Side chain by side chain: a minibinder for a Campylobacter tRNA-binding domain

The target is the tRNA-binding domain of the phenylalanine--tRNA ligase beta subunit from Campylobacter jejuni: LKAPDKVVVGYVKEKIKHENSDKLSICQVDIGSETLQIVCGAANVDAGQFVAVATKGAIMPNGMEIKEAKLRGVDSCGMLCSSLELGFEKINEGIMLLDESIGKLELGRPLN

The starting design is a 70-residue minibinder: GPPVKIMDIYALVRTGGETPADIADYYGMTLLELAREVERKIKIANLSRAEIRWAKAFVKRLRRAAKEQQ

Predicted starting complex, target first:
């Protein structure tokens, strides 16, 4: 399966702990054209990572449409995807971390 | 309190970070109260087929968790 439309390469510029949850991080994610605030509950998220960003309007393989959300009071404008969520085989626990095995890591480049 | 939104719950649980109990606590509800509220949203909210399917599975998960607390 190919990755869904509107899933792009992003870079986690900053990660801070969510004030109201030990399990959530508030991430500032650069997708080239803009930086998105995305709340992420994956244990492996950290600043300096290249990640698969499902932007608003992406339809995930399970049929779920990515929308803006407010997660424990904090705006979240996208989703940092796991490999399984994108329809690939499981690569690791948590979100999928990108490297050049998928080609050049240009921010905002579609994964499909 | 904040309104229950299926997509917010999905976003919180999908990575395995937050548990059904964490979600119930956030909304100020017991596990069974949250299960009933999600069931109500399935009936009245404008949800896609995928959202309904996910929400129904989550209700089962909530009810199982509630039984394990007894």
């Amino acid at each position: 399966l190919k990755a869904p439309d509107k899933v792009v390469v992003g870079y986690v510029k900053e990660k801070i702990k969510h004030e109201n949850s030990d399990k959530l991080s508030i991430c500032q994610v650069d997708i080239g054209s803009e930086t998105l605030q995305i709340v992420c509950g994956a244990a492996n998220v950290d600043a300096g990572q290249f990640v698969a960003v499902a932007t608003k309007g992406a339809i995930m393989p399970n049929g779920m449409e990515i929308k803006e959300a407010k997660l424990r009071g904090v705006d979240s404008c996208g989703m940092l995807c796991s490999s399984l969520e994108l329809g690939f085989e499981k690569i690791n626990e948590g979100i999928m971390l990108l490297d050049e095995s998928i080609g050049k890591l240009e921010l905002g480049r579609p994964l499909n | 309190g904040p309104p229950v939104k299926i997509m917010d719950i999905y976003a919180l649980v999908r990575t395995g970070g937050e548990t059904p109990a964490d979600i119930a606590d956030y909304y100020g509800m017991t596990l069974l109260e949250l299960a009933r509220e999600v069931e109500r949203k399935i009936k009245i909210a404008n949800l896609s087929r995928a959202e309904i399917r996910w929400a129904k599975a989550f209700v089962k998960r909530l009810r199982r968790a509630a039984k394990e607390q007894q």

The site is mostly strands and loops. The target offers hydrophobic side chains at Leu24, Met64, Leu71 and Met79, positive charges at Lys23, Lys67, Lys70 and Arg72, and a negative charge at Glu85. The binder meets them with helix 1, the following loop, helix 2 and helix 4.

All structures and binding effects here are computed predictions, not measurements. Each mutant is made from, and compared with, the best design so far, called the working design.

How do p.Glu18Tyr and p.Trp54Met together change affinity? The binder's loop residue Glu18 forms a salt bridge with target Arg72, and Trp54 in helix 4 rests on target Met64. The pair is predicted to lower affinity sharply. No reliable bound arrangement emerges, so the new contacts are unknown. Disturbing two separate parts of the interface may be too much, though neither mutation can be singled out.

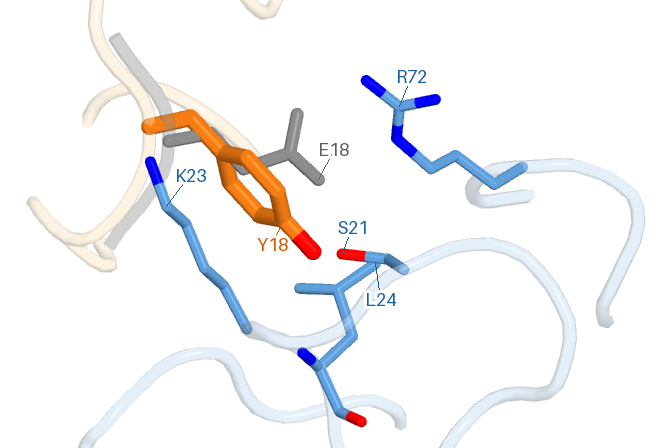
The p.Glu18Tyr mutation, overlaid on the earlier pose near target Ser21, Lys23, Leu24 and Arg72, with the old side chain gray, the new one orange and target residues blue. Each close-up shows one of several predicted models, with close polar atoms joined by dashes; the text goes by what most predictions agree on, which may be fewer bonds.

Is binding tighter, looser or the same with p.Leu12Gly? Leu12, in helix 1, lies against target Leu24 and Leu71. Predicted binding is about the same, and the working design keeps leucine. Glycine only grazes Leu71, but binder Thr15 gains a backbone hydrogen bond with target Gly41, which may offset the lost packing.

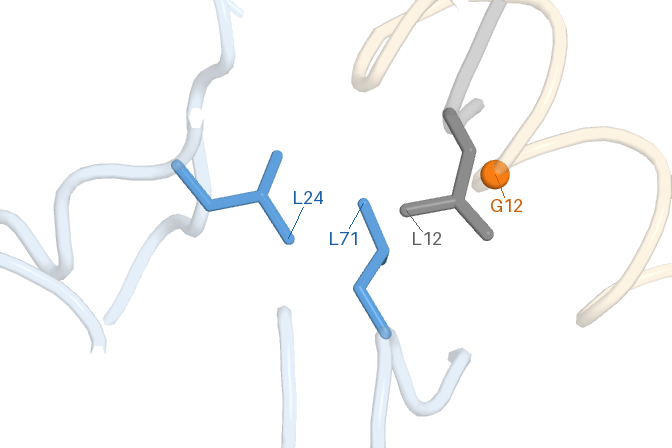
The p.Leu12Gly mutation beside target Leu24 and Leu71.

What is the outcome of p.Ile23Asp? Ile23, in helix 2, just brushes target Arg72. Modelled binding is severely impaired. Aspartate forms a salt bridge with Arg72, but the binder shifts: its Tyr10 changes hydrogen-bond partners, Leu12 leaves target Leu71, and Arg14 loses its salt bridge to target Glu85. Isoleucine may support the binder's own helix packing, a job that suits a charged residue poorly.

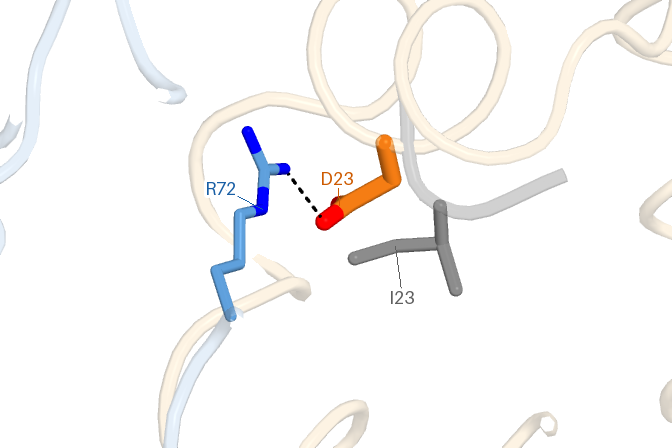
The p.Ile23Asp mutation beside target Arg72.

Does p.Thr15Gly help or harm? Thr15, in helix 1, sits against target Gly41. It is predicted to help, and this mutant becomes the working design. Gly15 makes a backbone-to-backbone hydrogen bond with Gly41, although binder Tyr10 loses its bond to target Asn62. Removing the branched side chain plausibly lets the two backbones approach.

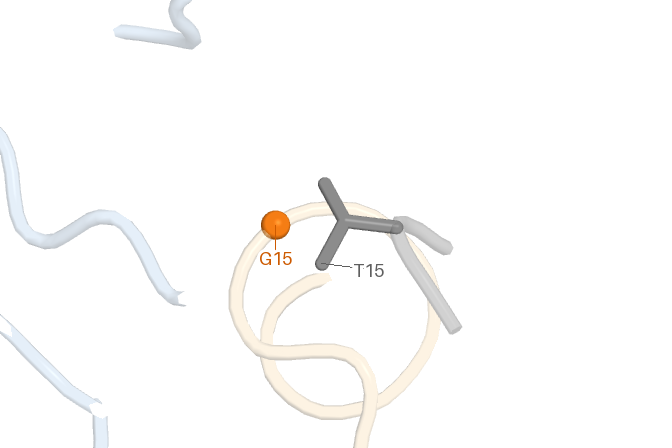
The p.Thr15Gly mutation, with the old binder overlaid on the new pose.

How would the binder fare with p.Asp8Pro and p.Glu51Ser? Asp8, in helix 1, now touches target Lys70 and hydrogen-bonds to its backbone. Glu51, in helix 4, contacts target Met64 and pairs with Lys67. Binding is expected to be worse. Pro8 only skims target Lys70 and Leu71, Ser51 hardly reaches Met64, and the salt bridge goes. Despite some gains elsewhere, backbone bonds to target Gly41 and Gly73 also disappear. Proline may strain the helix, and serine cannot replace the charge; either could be responsible.

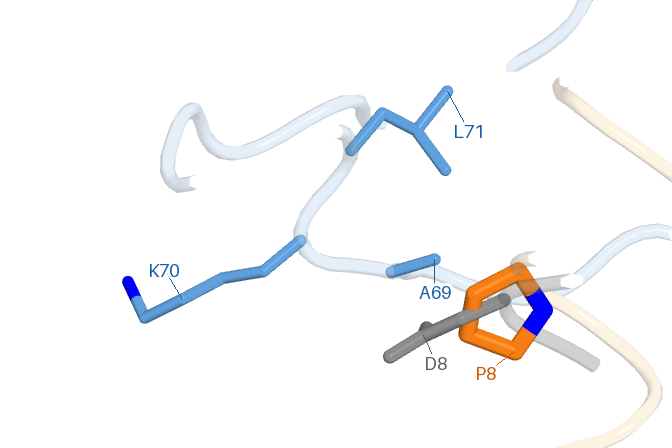
The p.Asp8Pro mutation beside target Ala69, Lys70 and Leu71.

Is binding preserved with p.Tyr10Ser and p.Ala50Tyr? Tyr10, in helix 1, leans on target Met64, and Ala50, in helix 4, on target Gly63. No, predicted binding is greatly reduced. Tyr50 spreads across target Asn62, Gly63 and Met64, but Ser10 finds no lasting partner, and binder Glu51 and Trp54 both come off Met64. Stripping the packing around that methionine is a likely cause, with each mutation's share unknown.

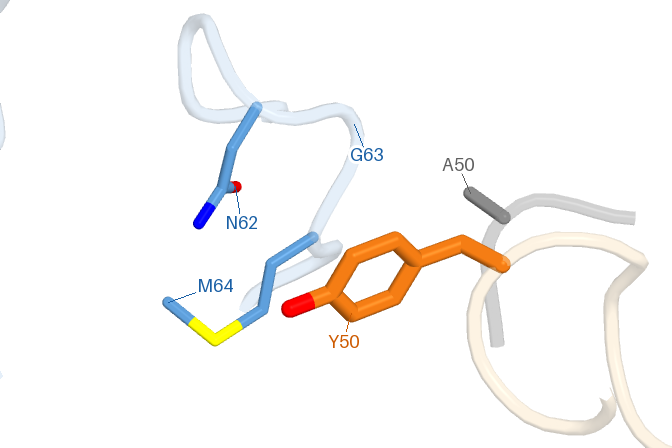
The p.Ala50Tyr mutation beside target Asn62, Gly63 and Met64.

What does p.Trp54Leu, which replaces the binder's large ring against target Met64, do to affinity? The prediction is a drop. Leucine still touches Met64, and binder Ala50 and Arg53 gain contacts nearby, but the distant Gly17 loses its backbone hydrogen bond to target Lys23. The smaller side chain may let helix 4 settle differently, at the loop's expense.

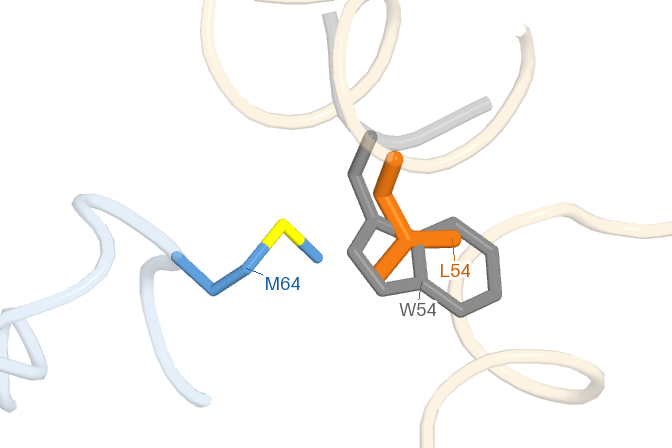
The p.Trp54Leu mutation beside target Met64.

Do p.Ala11Glu and p.Tyr26Asn tighten binding, loosen it or leave it alone? Ala11, in helix 1, contacts target Leu71. Tyr26, in helix 2, lies along target Arg72 and hydrogen-bonds to the Gly73 backbone. Computed binding is far looser. Glu11 still meets Leu71, and Asn26 bonds to Arg72 instead of Gly73, while binder Asp8 and Gly15 lose their bonds to target Lys70 and Gly41. A larger, charged residue at position 11 may displace helix 1, though this pair cannot establish that.

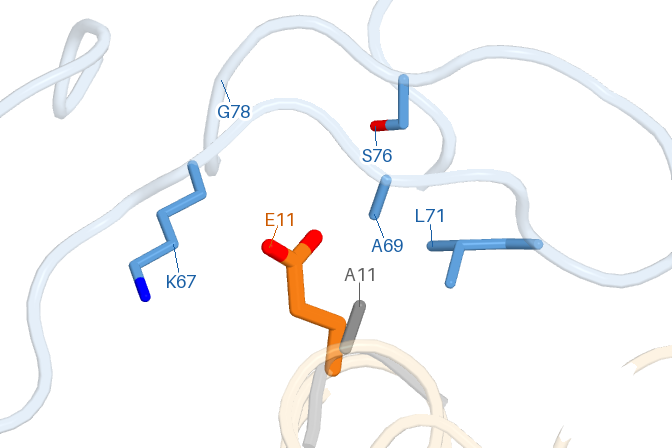
The p.Ala11Glu mutation among target Lys67, Ala69, Leu71, Ser76 and Gly78.

What follows from p.Ala50Gln with p.Trp54Phe? The original helix 4 residues touch target Gly63 and Met64, respectively. Binding is predicted to be impaired. Neither replacement holds a consistent contact, and the binder adopts a different pose. A small residue beside a large ring seems to fit this patch better than two of middling size.

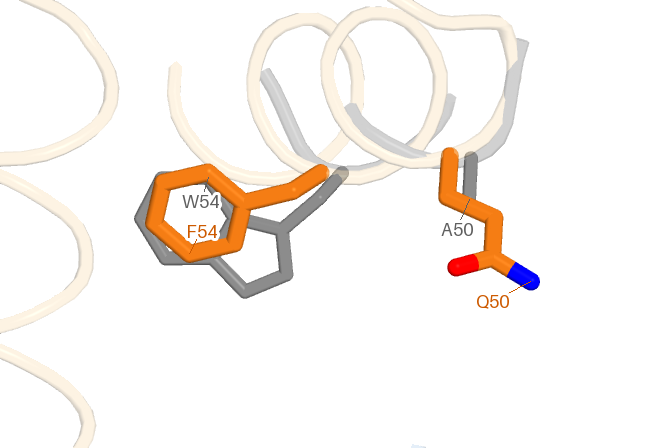
The p.Ala50Gln and p.Trp54Phe mutations, with the old binder overlaid on the new pose.

Is p.Arg14Val a help or a hindrance? In the working design, Arg14 of helix 1 makes only glancing contact with target Met79 and Glu85. It is a predicted help and is carried forward alongside Gly15. Valine nestles against both residues. Binder Tyr10 gains contact with Met79 and Ala50 with target Met64, while binder Met7 and Trp54 leave Met64. A compact hydrophobic group probably suits Met79 better than a flexible arginine whose charge is doing little.

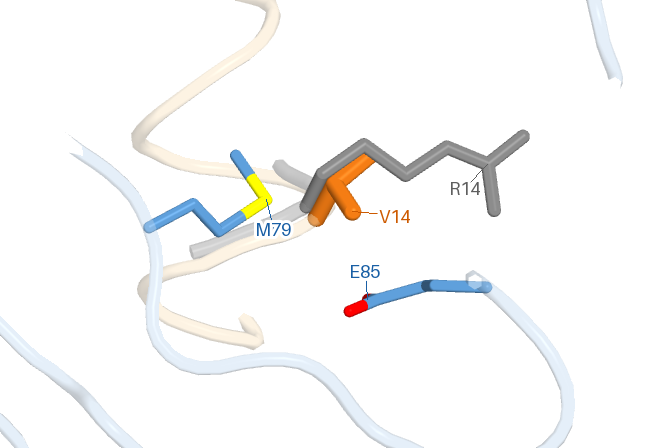
The p.Arg14Val mutation beside target Met79 and Glu85.

How would a binder carrying p.Glu51Phe compare with the working design? Glu51 lies against target Met64 and forms a salt bridge with Lys67. It is expected to bind far worse. Phenylalanine keeps the Met64 contact but cannot pair with the lysine. Binder Tyr10 and Val14 also lose target Met79, and Ala50 loses Met64, suggesting that the charge pair helps position the wider interface.

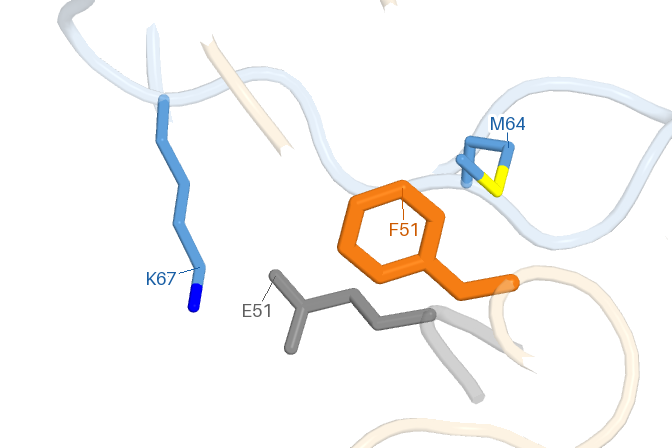
The p.Glu51Phe mutation beside target Met64 and Lys67.

Does binding hold up under p.Ala11Ile, which enlarges the binder's methyl group facing target Leu71? No, it falls steeply in the prediction. Isoleucine reaches both Leu71 and target Met79, and other contacts appear, but binder Asp8 and Gly15 lose their hydrogen bonds to the target backbone at Lys70 and Gly41. The mutant containing Glu11 loses the same bonds, so bulk here probably wedges helix 1 out of place.

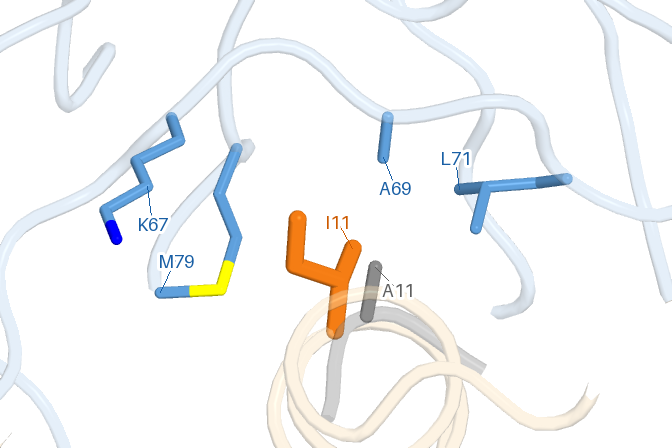
The p.Ala11Ile mutation among target Lys67, Ala69, Leu71 and Met79.

What is the verdict on p.Gly15Ala with p.Asp22Glu: tighter, looser or the same? Gly15 bonds to the backbone of target Gly41. Asp22, in helix 2, pairs with target Lys23 and bonds through its own backbone to target Arg72. Predicted binding is tighter, and both mutations join the working design. All those interactions survive, Ala15 adds contact with target Met79 as binder Tyr10 gives it up, and binder Met7 returns to target Met64. Alanine's methyl group may fill a small gap, and both replacements generally favor helices, but their contributions cannot be separated.

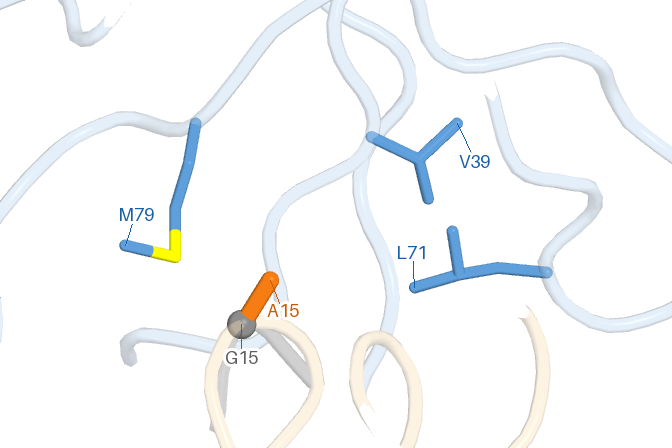
The p.Gly15Ala mutation beside target Val39, Leu71 and Met79.

How does p.Ala50Phe turn out? Binder Ala50 now fits against target Gly63 and Met64. Modelled binding is impaired. Phenylalanine retains only the Gly63 contact. As may be true of tyrosine here, the ring seems too large for a spot so near the target backbone.

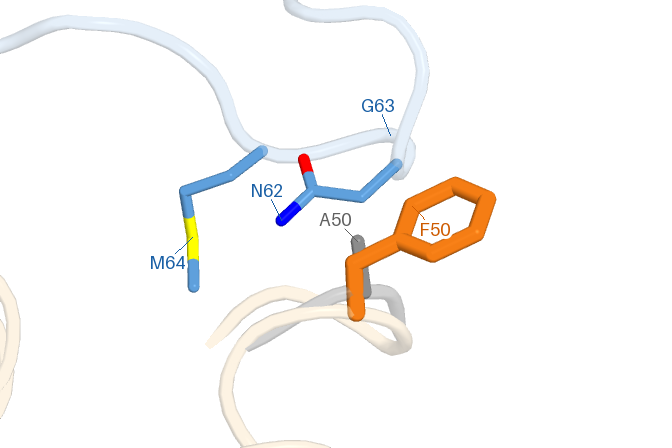
The p.Ala50Phe mutation beside target Asn62, Gly63 and Met64.

Does p.Tyr26Phe help or harm? Binder Tyr26 rests on target Arg72 and hydrogen-bonds to the Gly73 backbone. Neither, according to the prediction, so tyrosine stays. Phenylalanine loses the hydrogen bond but remains against Arg72, suggesting that the ring matters more than its hydroxyl.

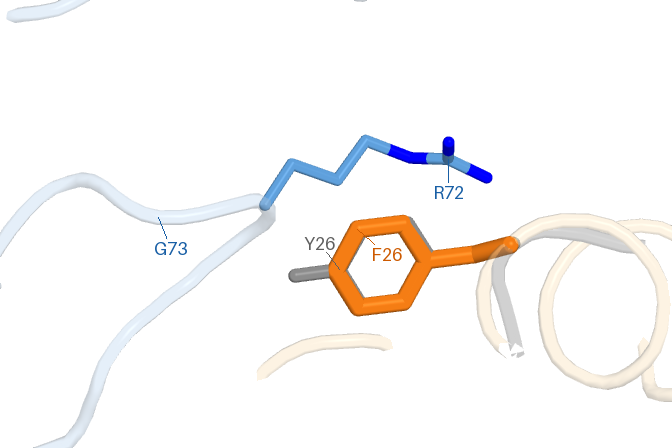
The p.Tyr26Phe mutation beside target Arg72 and Gly73.

How would the binder do with p.Asp8Met and p.Tyr26Gln? Asp8 touches target Lys70 and bonds to its backbone, while Tyr26 engages target Arg72 and Gly73. Expected binding is far worse. Met8 keeps the contact without the bond, and Gln26 touches and bonds to Arg72 but lets go of Gly73. Binder Glu18 loses its packing against Arg72, and Glu22 its backbone bond to it. Losing the ring may unsettle the network around that arginine, although the change at position 8 could matter as much.

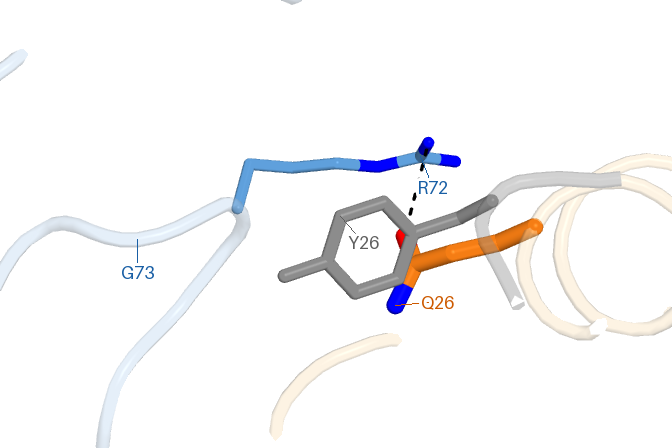
The p.Tyr26Gln mutation beside target Arg72 and Gly73.

The best design in the series carries p.Arg14Val, p.Thr15Ala and p.Asp22Glu relative to the start. It is predicted to bind far better than the starting design, with a confidently modelled interface.

Its sequence is: GPPVKIMDIYALVVAGGETPAEIADYYGMTLLELAREVERKIKIANLSRAEIRWAKAFVKRLRRAAKEQQ

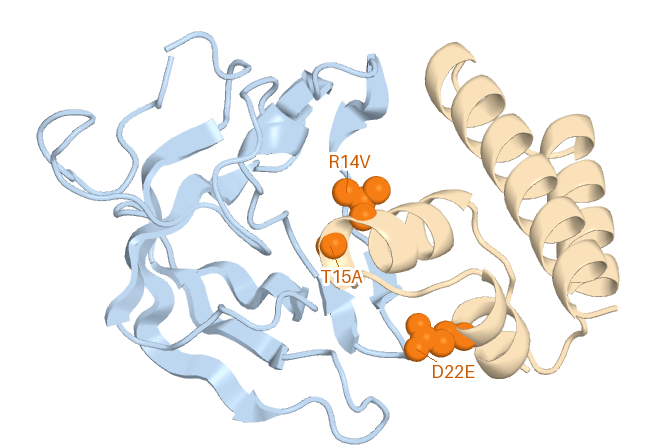
The whole final complex, with the target pale blue, the binder pale orange and side chains that differ from the start as orange spheres.

For this target, the predictions favor a binder whose helix 1 lies close enough to hydrogen-bond to the target backbone at Gly41 and Lys70. That means alanine at binder position 11, alanine or glycine at 15, and a compact hydrophobic residue such as valine at 14, beside target Met79. Asp8 supplies the Lys70 bond and Tyr10 covers target Met64, though both are changed only in paired mutations. The binder's Leu12 side chain appears dispensable.

Around that helix, the predictions favor acidic residues at binder positions 18, 22 and 51, facing target Arg72, Lys23 and Lys67, with the clearest evidence at 51. They also favor an aromatic ring at 26 and alanine at 50. Tryptophan fares best among the residues tried at 54, although its Met64 contact is absent from the best design. The things to avoid are bulk at 11 or 50, aspartate in place of Ile23, and trading away the salt bridge at 51 for a hydrophobic ring.